Sequence variants of a minibinder against an actinomycete PIN domain protein

The binder covers a surface of strands and neighbouring helices on a PIN domain-containing protein from Actinomycetes. This surface presents exposed backbone, nonpolar patches and several charged side chains, which the 75-residue minibinder meets mainly with its N-terminal segment and fourth helix. All structures and outcomes described here are computational predictions, and none has been tested in the laboratory.

Target sequence: MLIPIRLTDLLLRLAEAGTYRVLWSDEVLDEVERNLVGRFGLEPVRAKRRLTGMRSAFPDSGVTGYEPLIPAMTNDPKDRHVLAAAAHANAAVIVTANLKDFPVSALEPYRIEAVHPDDFLLDQLDLFPAATLRCLREQVSALERPPETLSEFLERFERTVPGFSKESRRLLDHR

Starting binder sequence: MAVGVDNLKFMKEALAKVKAFAEDHDSHKRYGASPAAHERAKAMLKAYQKAESNKEKYRIGKEMVRIYNKYIAKN

Folding the sequences together gives this model.
């Protein structure tokens, strides 16, 4: 349950560090807010505060004007707004655990690739090892309820991003 | 979430260094890179400049960052 929150936190720390530019729509952020309340049990005020903070930290990440593209999309109907926003903004990649919702045939007209979060984070680690490991250490050091060791964090994180967690452990254990 | 390629801090910095590396005929001597590495950097720069989509720019940009990490950042 909390693992998707940890994944999103790491991804945003990396975006803030400048390893990639995150892009989202208000529709995507509203869905994230609803899931924080409905699936993860955050109080509505805290969920809203988190989303306000994300918007403030990334003022250039909002995508608007994509709605006319939605009817042309051929991927899973519930995710067509995601593809439309990505296509409108000329995004290179959609990071998603639900790759089946974004088949290659639906993405090719827009020259977009769908990538699983594990593979995306492995790329980040390969391309920007110092920045990625620093973001990971800072995330772990910020945990207070409960505090976790890096080893404990990676053990739990492995269920979501197994390749990244394994490679990060290897790099941190061997200097 | 979706990934943009504009205003990437680390990629932008690496791309600028790889561009300088590729455009200087003597860079392989300065950085100790093989002639093959220099030719690959030139090819990647050309491909990056010709790319018509952000998907291709991102793919090629990642290769340019790898060149930076291997040959430029260590010197």
């Amino acid at each position: 349950m909390l693992i998707p929150i940890r994944l999103t936190d790491l991804l945003l720390r990396l975006a803030e560090a400048g390893t990639y530019r995150v892009l989202w729509s208000d529709e995507v952020l509203d869905e994230v807010e609803r899931n924080l309340v409905g699936r993860f049990g955050l109080e509505p005020v805290r969920a809203k505060r988190r989303l306000t903070g994300m918007r403030s930290a990334f003022p250039d990440s909002g995508v608007t004007g994509y709605e006319p593209l939605i009817p042309a999309m051929t991927n899973d109907p519930k995710d067509r707004h995601v593809l439309a926003a990505a296509a409108h903004a000329n995004a290179a990649v959609i990071v998603t655990a639900n790759l089946k919702d974004f088949p290659v045939s639906a993405l090719e007209p827009y020259r977009i690739e769908a990538v699983h979060p594990d593979d995306f984070l492995l790329d980040q680690l390969d391309l920007f090892p110092a920045a990625t490991l620093r973001c990971l250490r800072e995330q772990v050091s910020a945990l207070e309820r409960p505090p976790e060791t890096l080893s404990e964090f990676l053990e739990r994180f492995e269920r979501t991003v197994p390749g990244f967690s394994k490679e990060s452990r290897r790099l941190l254990d061997h200097r | 979430m979706a990934v943009g390629v504009d205003n990437l801090k680390f990629m932008k910095e690496a791309l600028a260094k790889v561009k300088a590396f590729a455009e200087d005929h003597d860079s392989h001597k300065r950085y100790g890179a093989s002639p093959a590495a220099h030719e690959r950097a030139k090819a990647m720069l050309k491909a990056y400049q010709k790319a018509e989509s952000n998907k291709e720019k991102y793919r090629i940009g990642k290769e340019m960052v790898r060149i930076y990490n291997k040959y430029i950042a260590k010197n």

Each mutant is compared with the parent sequence, meaning the best design up to that point. Edits always refer to binder positions.

The first mutant combines G4Y and R66Y. Binder Gly4 forms a backbone hydrogen bond with target Arg21, while Arg66, in the fourth helix, makes a salt bridge to target Asp126 and rests against Leu127. Predicted affinity decreases sharply. The model cannot place this mutant reliably, and the effects of the two tyrosines cannot be separated.

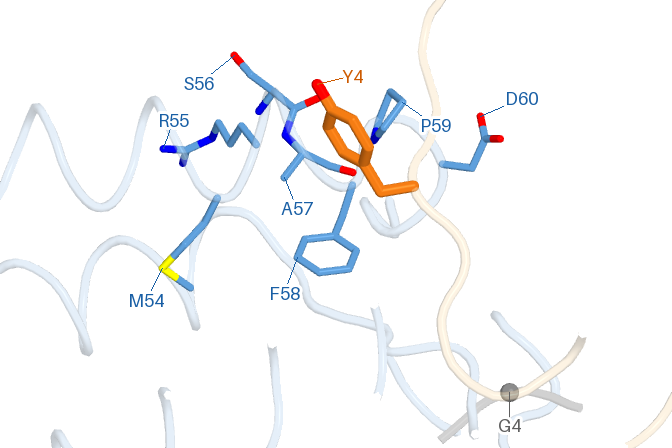
G4Y is laid onto the parent pose near target Met54 to Asp60, with the old side chain gray, the new one orange and target residues blue. Each close-up shows one of several predicted models, with close polar atoms joined by dashes; only those that persist from model to model count as bonds in the text.

R66E alone reverses the charge of the arginine paired with target Asp126. Predicted binding is much weaker. No dependable pose emerges, but a likely cause is that glutamate replaces the salt bridge with repulsion from target Asp126 and nearby Asp123.

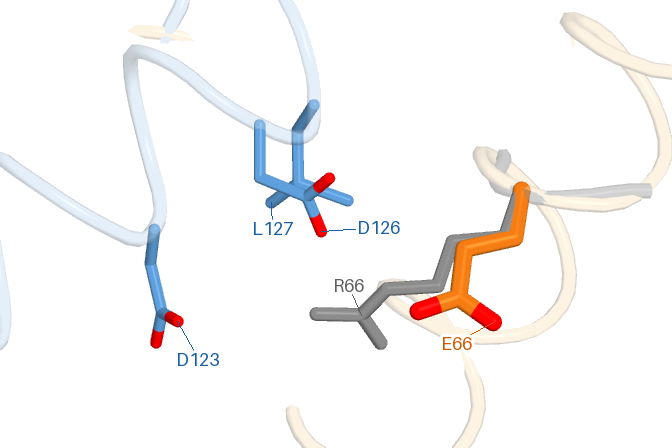
R66E is laid onto the parent pose beside target Asp123, Asp126 and Leu127.

Y58T with R66F changes the same arginine along with a tyrosine that lies against target Ala92 and Val93. This mutant scores far below the parent sequence. Its position on the target is uncertain, and the loss of either the aromatic packing or the salt bridge could be responsible.

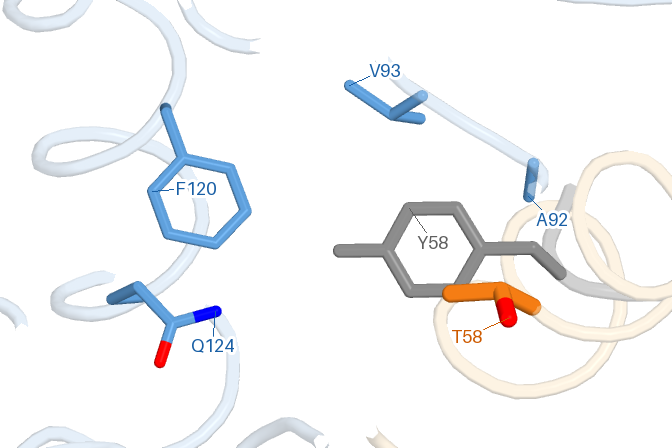
Y58T is laid onto the parent pose near target Ala92, Val93, Phe120 and Gln124.

L8V shortens a side chain in the binder's first helix that contacts target Tyr20 and Arg21. Predicted affinity is essentially unchanged, and Leu8 stays. Valine touches target Thr19 and Tyr20, apparently trading one modest contact for another.

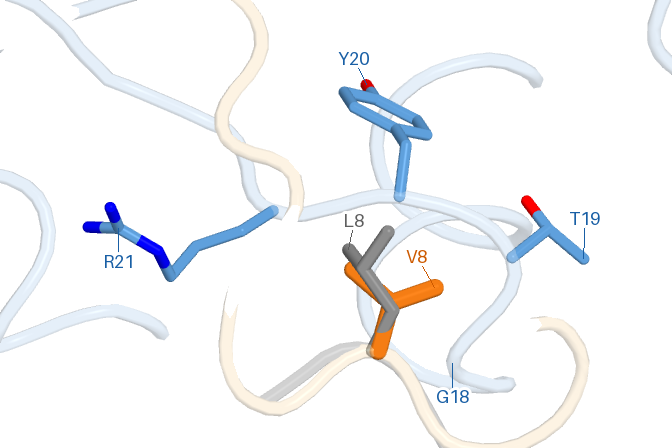
L8V is shown with target Gly18, Thr19, Tyr20 and Arg21.

K9Y and K62Y replace two binder lysines: Lys9 only grazes target Gly18, whereas Lys62 forms a salt bridge with target Asp123 and leans on Leu127. By the model, the mutant is less likely to bind. With no reliable pose, the contacts cannot show which edit is responsible.

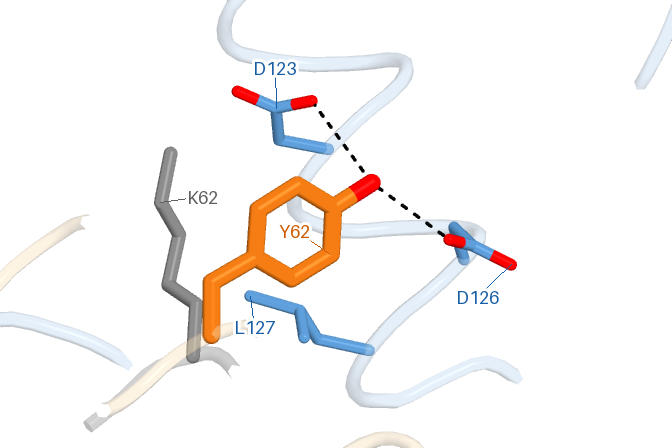
K62Y is shown with target Asp123, Asp126 and Leu127.

K9A and K55L change the same peripheral Lys9 and a fourth-helix lysine lying against target Arg111 and Ile112. Predicted affinity increases, and both edits enter the parent sequence. Ala9 has no persistent contact, while Leu55 reaches target Ala92, Arg111, Ile112 and Glu113. Binder Arg59 gains a salt bridge to target Glu113, although some N-terminal contacts are lost. Leucine plausibly improves packing and removes a positive charge beside target Arg111, but K9A may also contribute.

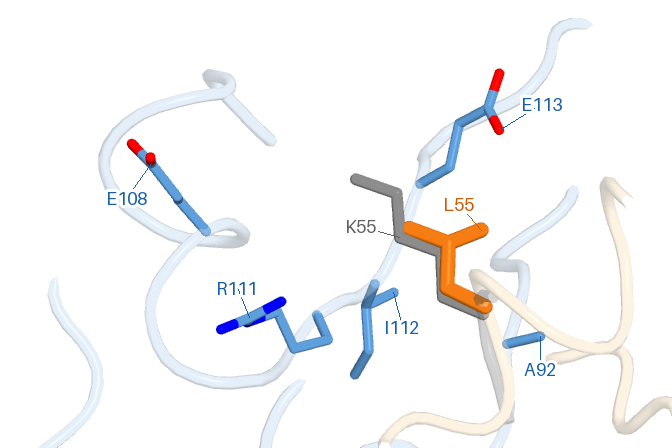
K55L is shown among target Ala92, Glu108, Arg111, Ile112 and Glu113.

The next mutant carries R59Y and N69H. Binder Arg59 pairs with target Glu113, and Asn69 hydrogen-bonds to the backbone of target Leu127. Together the edits are predicted to diminish binding. His69 preserves the backbone bond, and Tyr59 makes a hydrogen bond to target Glu113. Giving up the charge pair may explain the decline, as may the reduced packing at binder Leu8 and Leu55.

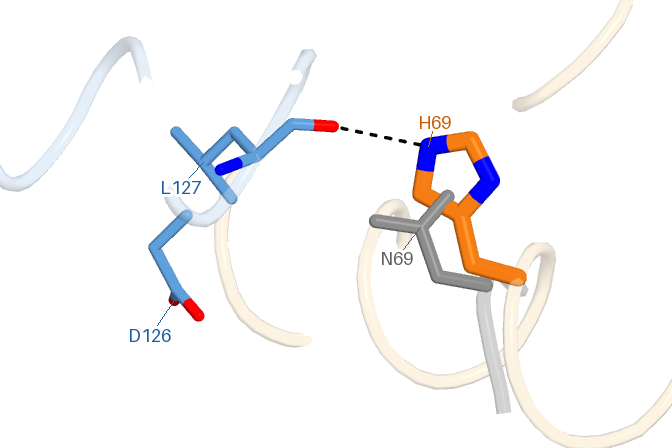
N69H is shown beside target Asp126 and Leu127.

L55G and R59L alter the leucine contacting target Ala92 and Arg111 to Glu113, and the arginine paired with that glutamate. The result is a large decrease in predicted affinity. The model finds no convincing pose, possibly because packing and charge pairing disappear together. Glycine also tends to destabilize helices.

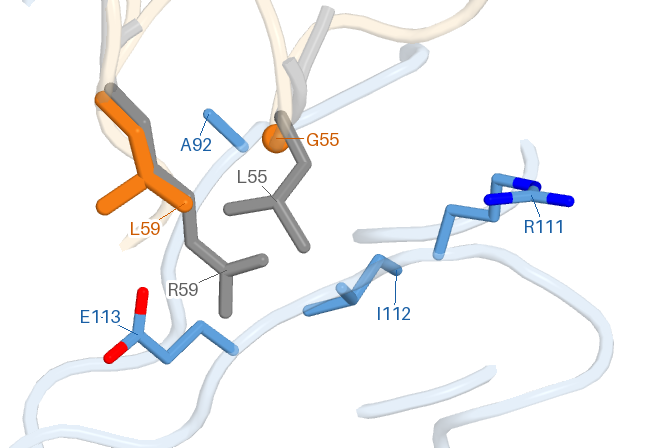
L55G and R59L are shown with target Ala92, Arg111, Ile112 and Glu113.

A2D is paired with F10V. Binder Ala2 lightly brushes target Val22, Leu23 and Ile94, and Phe10 sits against target Phe128. The mutant scores below the parent sequence. Val10 contacts target Gly18 to Tyr20 as well as Phe128. Asp2 touches target Val82 and hydrogen-bonds to Thr96, but it also approaches target Asp79, so repulsion may outweigh the added contacts.

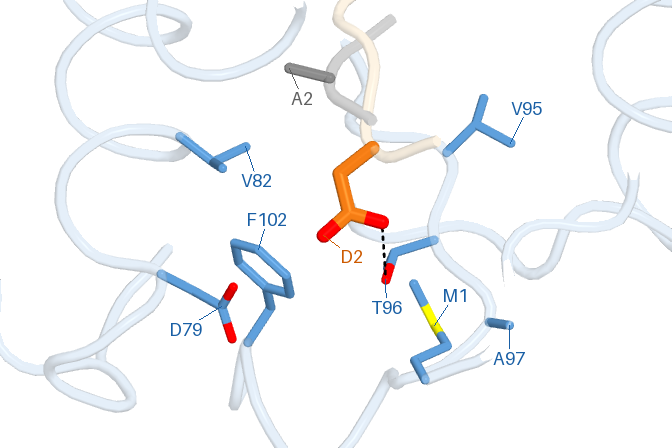
A2D is shown near target Asp79, Val82 and Thr96, with the old binder laid onto the new pose.

M1E replaces the binder's first residue, which rests on target Thr8. Predicted binding is weaker. Glutamate makes only glancing contact with target Thr8, Val32, Val95 and Thr96, suggesting that this uncharged patch suits a nonpolar side chain better.

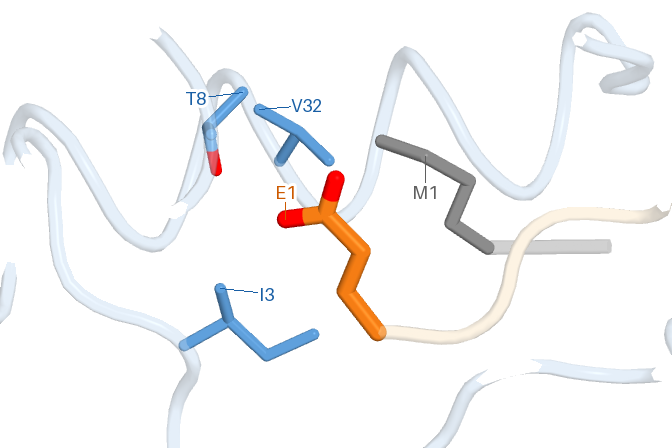
M1E is shown near target Ile3, Thr8 and Val32, with the old binder laid onto the new pose.

V3L lengthens a binder strand residue that contacts target Val95. The mutant scores about level with the parent sequence and is not retained. Leu3 touches target Val22 and forms a backbone hydrogen bond with Val95, so either aliphatic residue appears to fit.

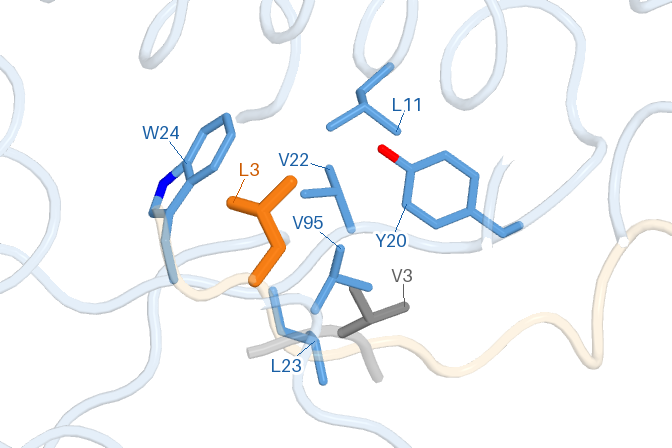
V3L is shown near target Tyr20, Val22 and Val95, with the old binder laid onto the new pose.

G4L and F10G add one side chain and remove another. Binder Gly4 now only skims the target around Tyr20 to Leu23, Ala91 and Val93, while Phe10 contacts target Phe128. Predicted binding is stronger, and both edits are carried forward. Leu4 pairs its backbone with target Leu23 and nestles among Leu23, Ala85, Ala86 and Ile94, whereas Gly10 hardly meets the target. Binder Met1 and Ala2 gain contacts with target Val32 and Val82, respectively. Nonpolar anchoring of the strand is a plausible reason, although neither edit is tested alone.

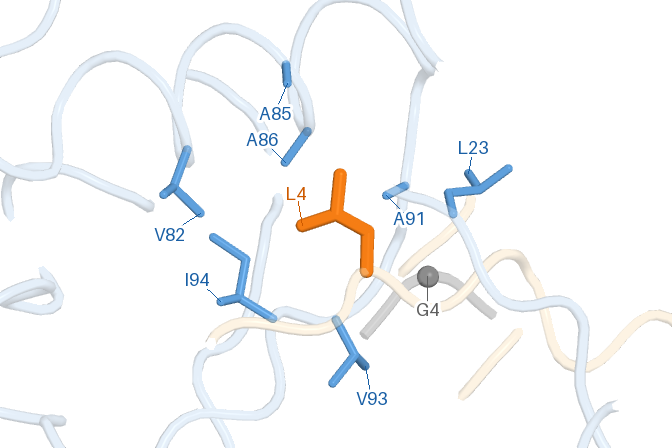
G4L is shown among target Leu23, Ala85, Ala86 and Ile94, with the old binder laid onto the new pose.

L55F puts an aromatic ring where leucine meets target Arg111, Ile112 and Glu113. The model rates this mutant far less likely to bind. Phe55 keeps only the Glu113 contact, which suggests that the ring is too bulky or rigid to sit as leucine does.

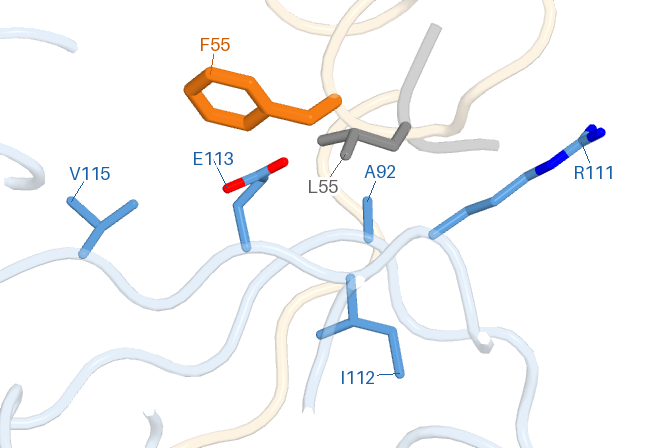
L55F is shown with target Ala92, Arg111, Ile112, Glu113 and Val115.

D6H and R59P change two charged binder residues. Asp6 engages target Arg21 through a backbone hydrogen bond and a salt bridge, and Arg59 pairs with target Glu113. Predicted affinity decreases steeply. His6 retains the backbone bond and touches target Arg21 and Leu23, but Pro59 has no lasting contact. Both salt bridges are gone, and proline may also distort the fourth helix.

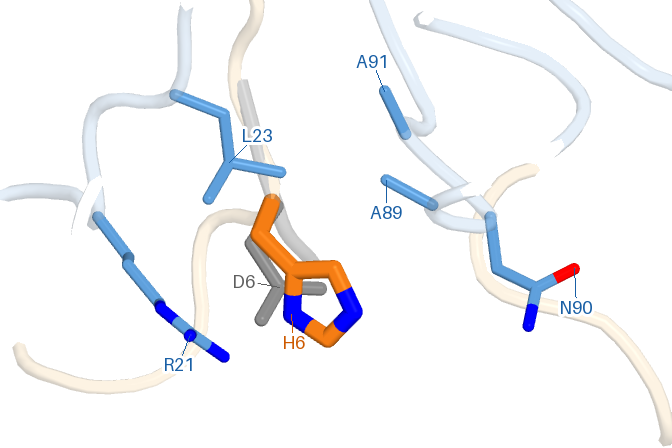
D6H is shown near target Arg21, Leu23 and Ala89 to Ala91.

S53T, at a loop residue touching target Arg111, is combined with K62Y, at the lysine contacting target Asp123 and Leu127. Predicted binding is about the same, so the parent sequence stands. Thr53 keeps its contact, and Tyr62 hydrogen-bonds to target Asp123 and Asp126 while lying against Leu127. These bonds may offset the lost salt bridge and some lost packing nearby. The earlier decline with K62Y could therefore reflect K9Y or the different sequence background.

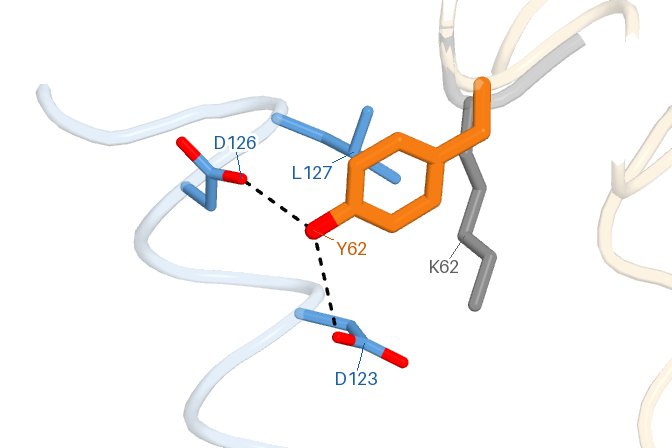
K62Y is shown facing target Asp123, Asp126 and Leu127.

N7P changes a residue at the start of the binder's first helix that has no consistent contact with the target. The edit is predicted to boost binding and joins the parent sequence. Pro7 settles against target Ala92, while binder Tyr58 loses its contact there and Asp6 loses its salt bridge to target Arg21. Proline is often well tolerated at the start of a helix, and here it may stiffen the junction with the strand while adding nonpolar contact.

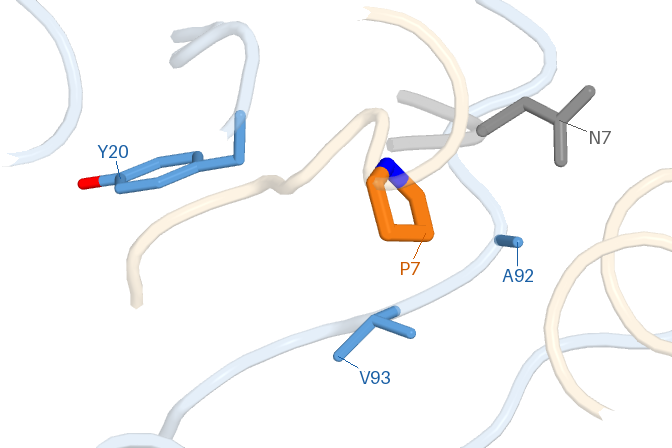
N7P is shown with target Tyr20, Ala92 and Val93.

L55I substitutes an isomer for the leucine contacting target Arg111, Ile112 and Glu113. There is little change in predicted affinity, and Leu55 is kept. Ile55 touches target Ala92, Arg111 and Glu113, consistent with a site that accepts a medium-sized aliphatic side chain of either shape.

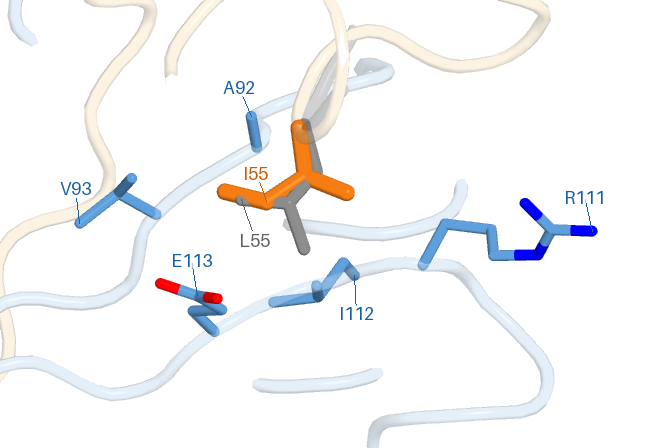
L55I is shown with target Ala92, Val93 and Arg111 to Glu113.

The best design overall carries G4L, N7P, K9A, F10G and K55L. It scores far above the starting binder, and its interface is predicted with confidence.

Final binder sequence: MAVLVDPLAGMKEALAKVKAFAEDHDSHKRYGASPAAHERAKAMLKAYQKAESNLEKYRIGKEMVRIYNKYIAKN

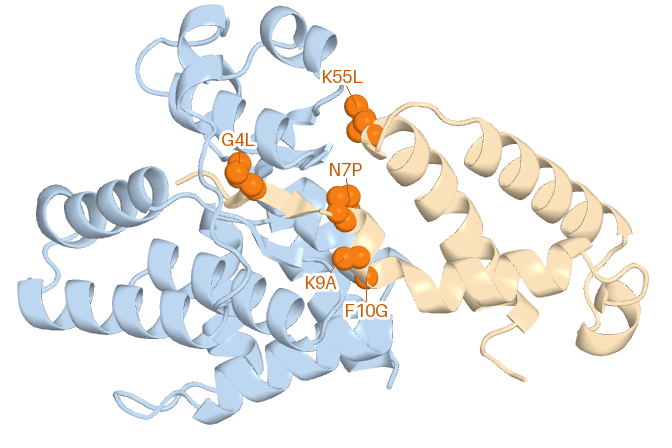
The final complex is shown with the target pale blue, the binder pale orange and the side chains that differ from the start as orange spheres.

Against this target, the predictions favor an N-terminal binder strand whose positions 3 to 6 hydrogen-bond to the backbone of target Arg21, Leu23, Ala92, Val93 and Val95. Nonpolar side chains accompany this pairing, with binder Leu4 against target Leu23, Ala85, Ala86 and Ile94, and binder Val5 against target Tyr20, Val93 and Phe120. Proline is favored at position 7, positions 3 and 8 accept valine or leucine, and position 10 needs no aromatic ring when Leu4 is present.

Along the fourth helix, the model prefers leucine or isoleucine at binder position 55 and supports keeping Tyr58 against target Val93. Binder Arg59, Lys62 and Arg66 complement target Glu113, Asp123 and Asp126, respectively, although a hydrogen-bonding tyrosine can serve at position 62 in at least one background. The clearest substitutions to avoid, by the predictions, are glutamate at position 1 or 66 and phenylalanine at 55. Evidence from paired edits also weighs, less directly, against aspartate at position 2, glycine at 55, aromatic residues at 66 and replacement of Arg59.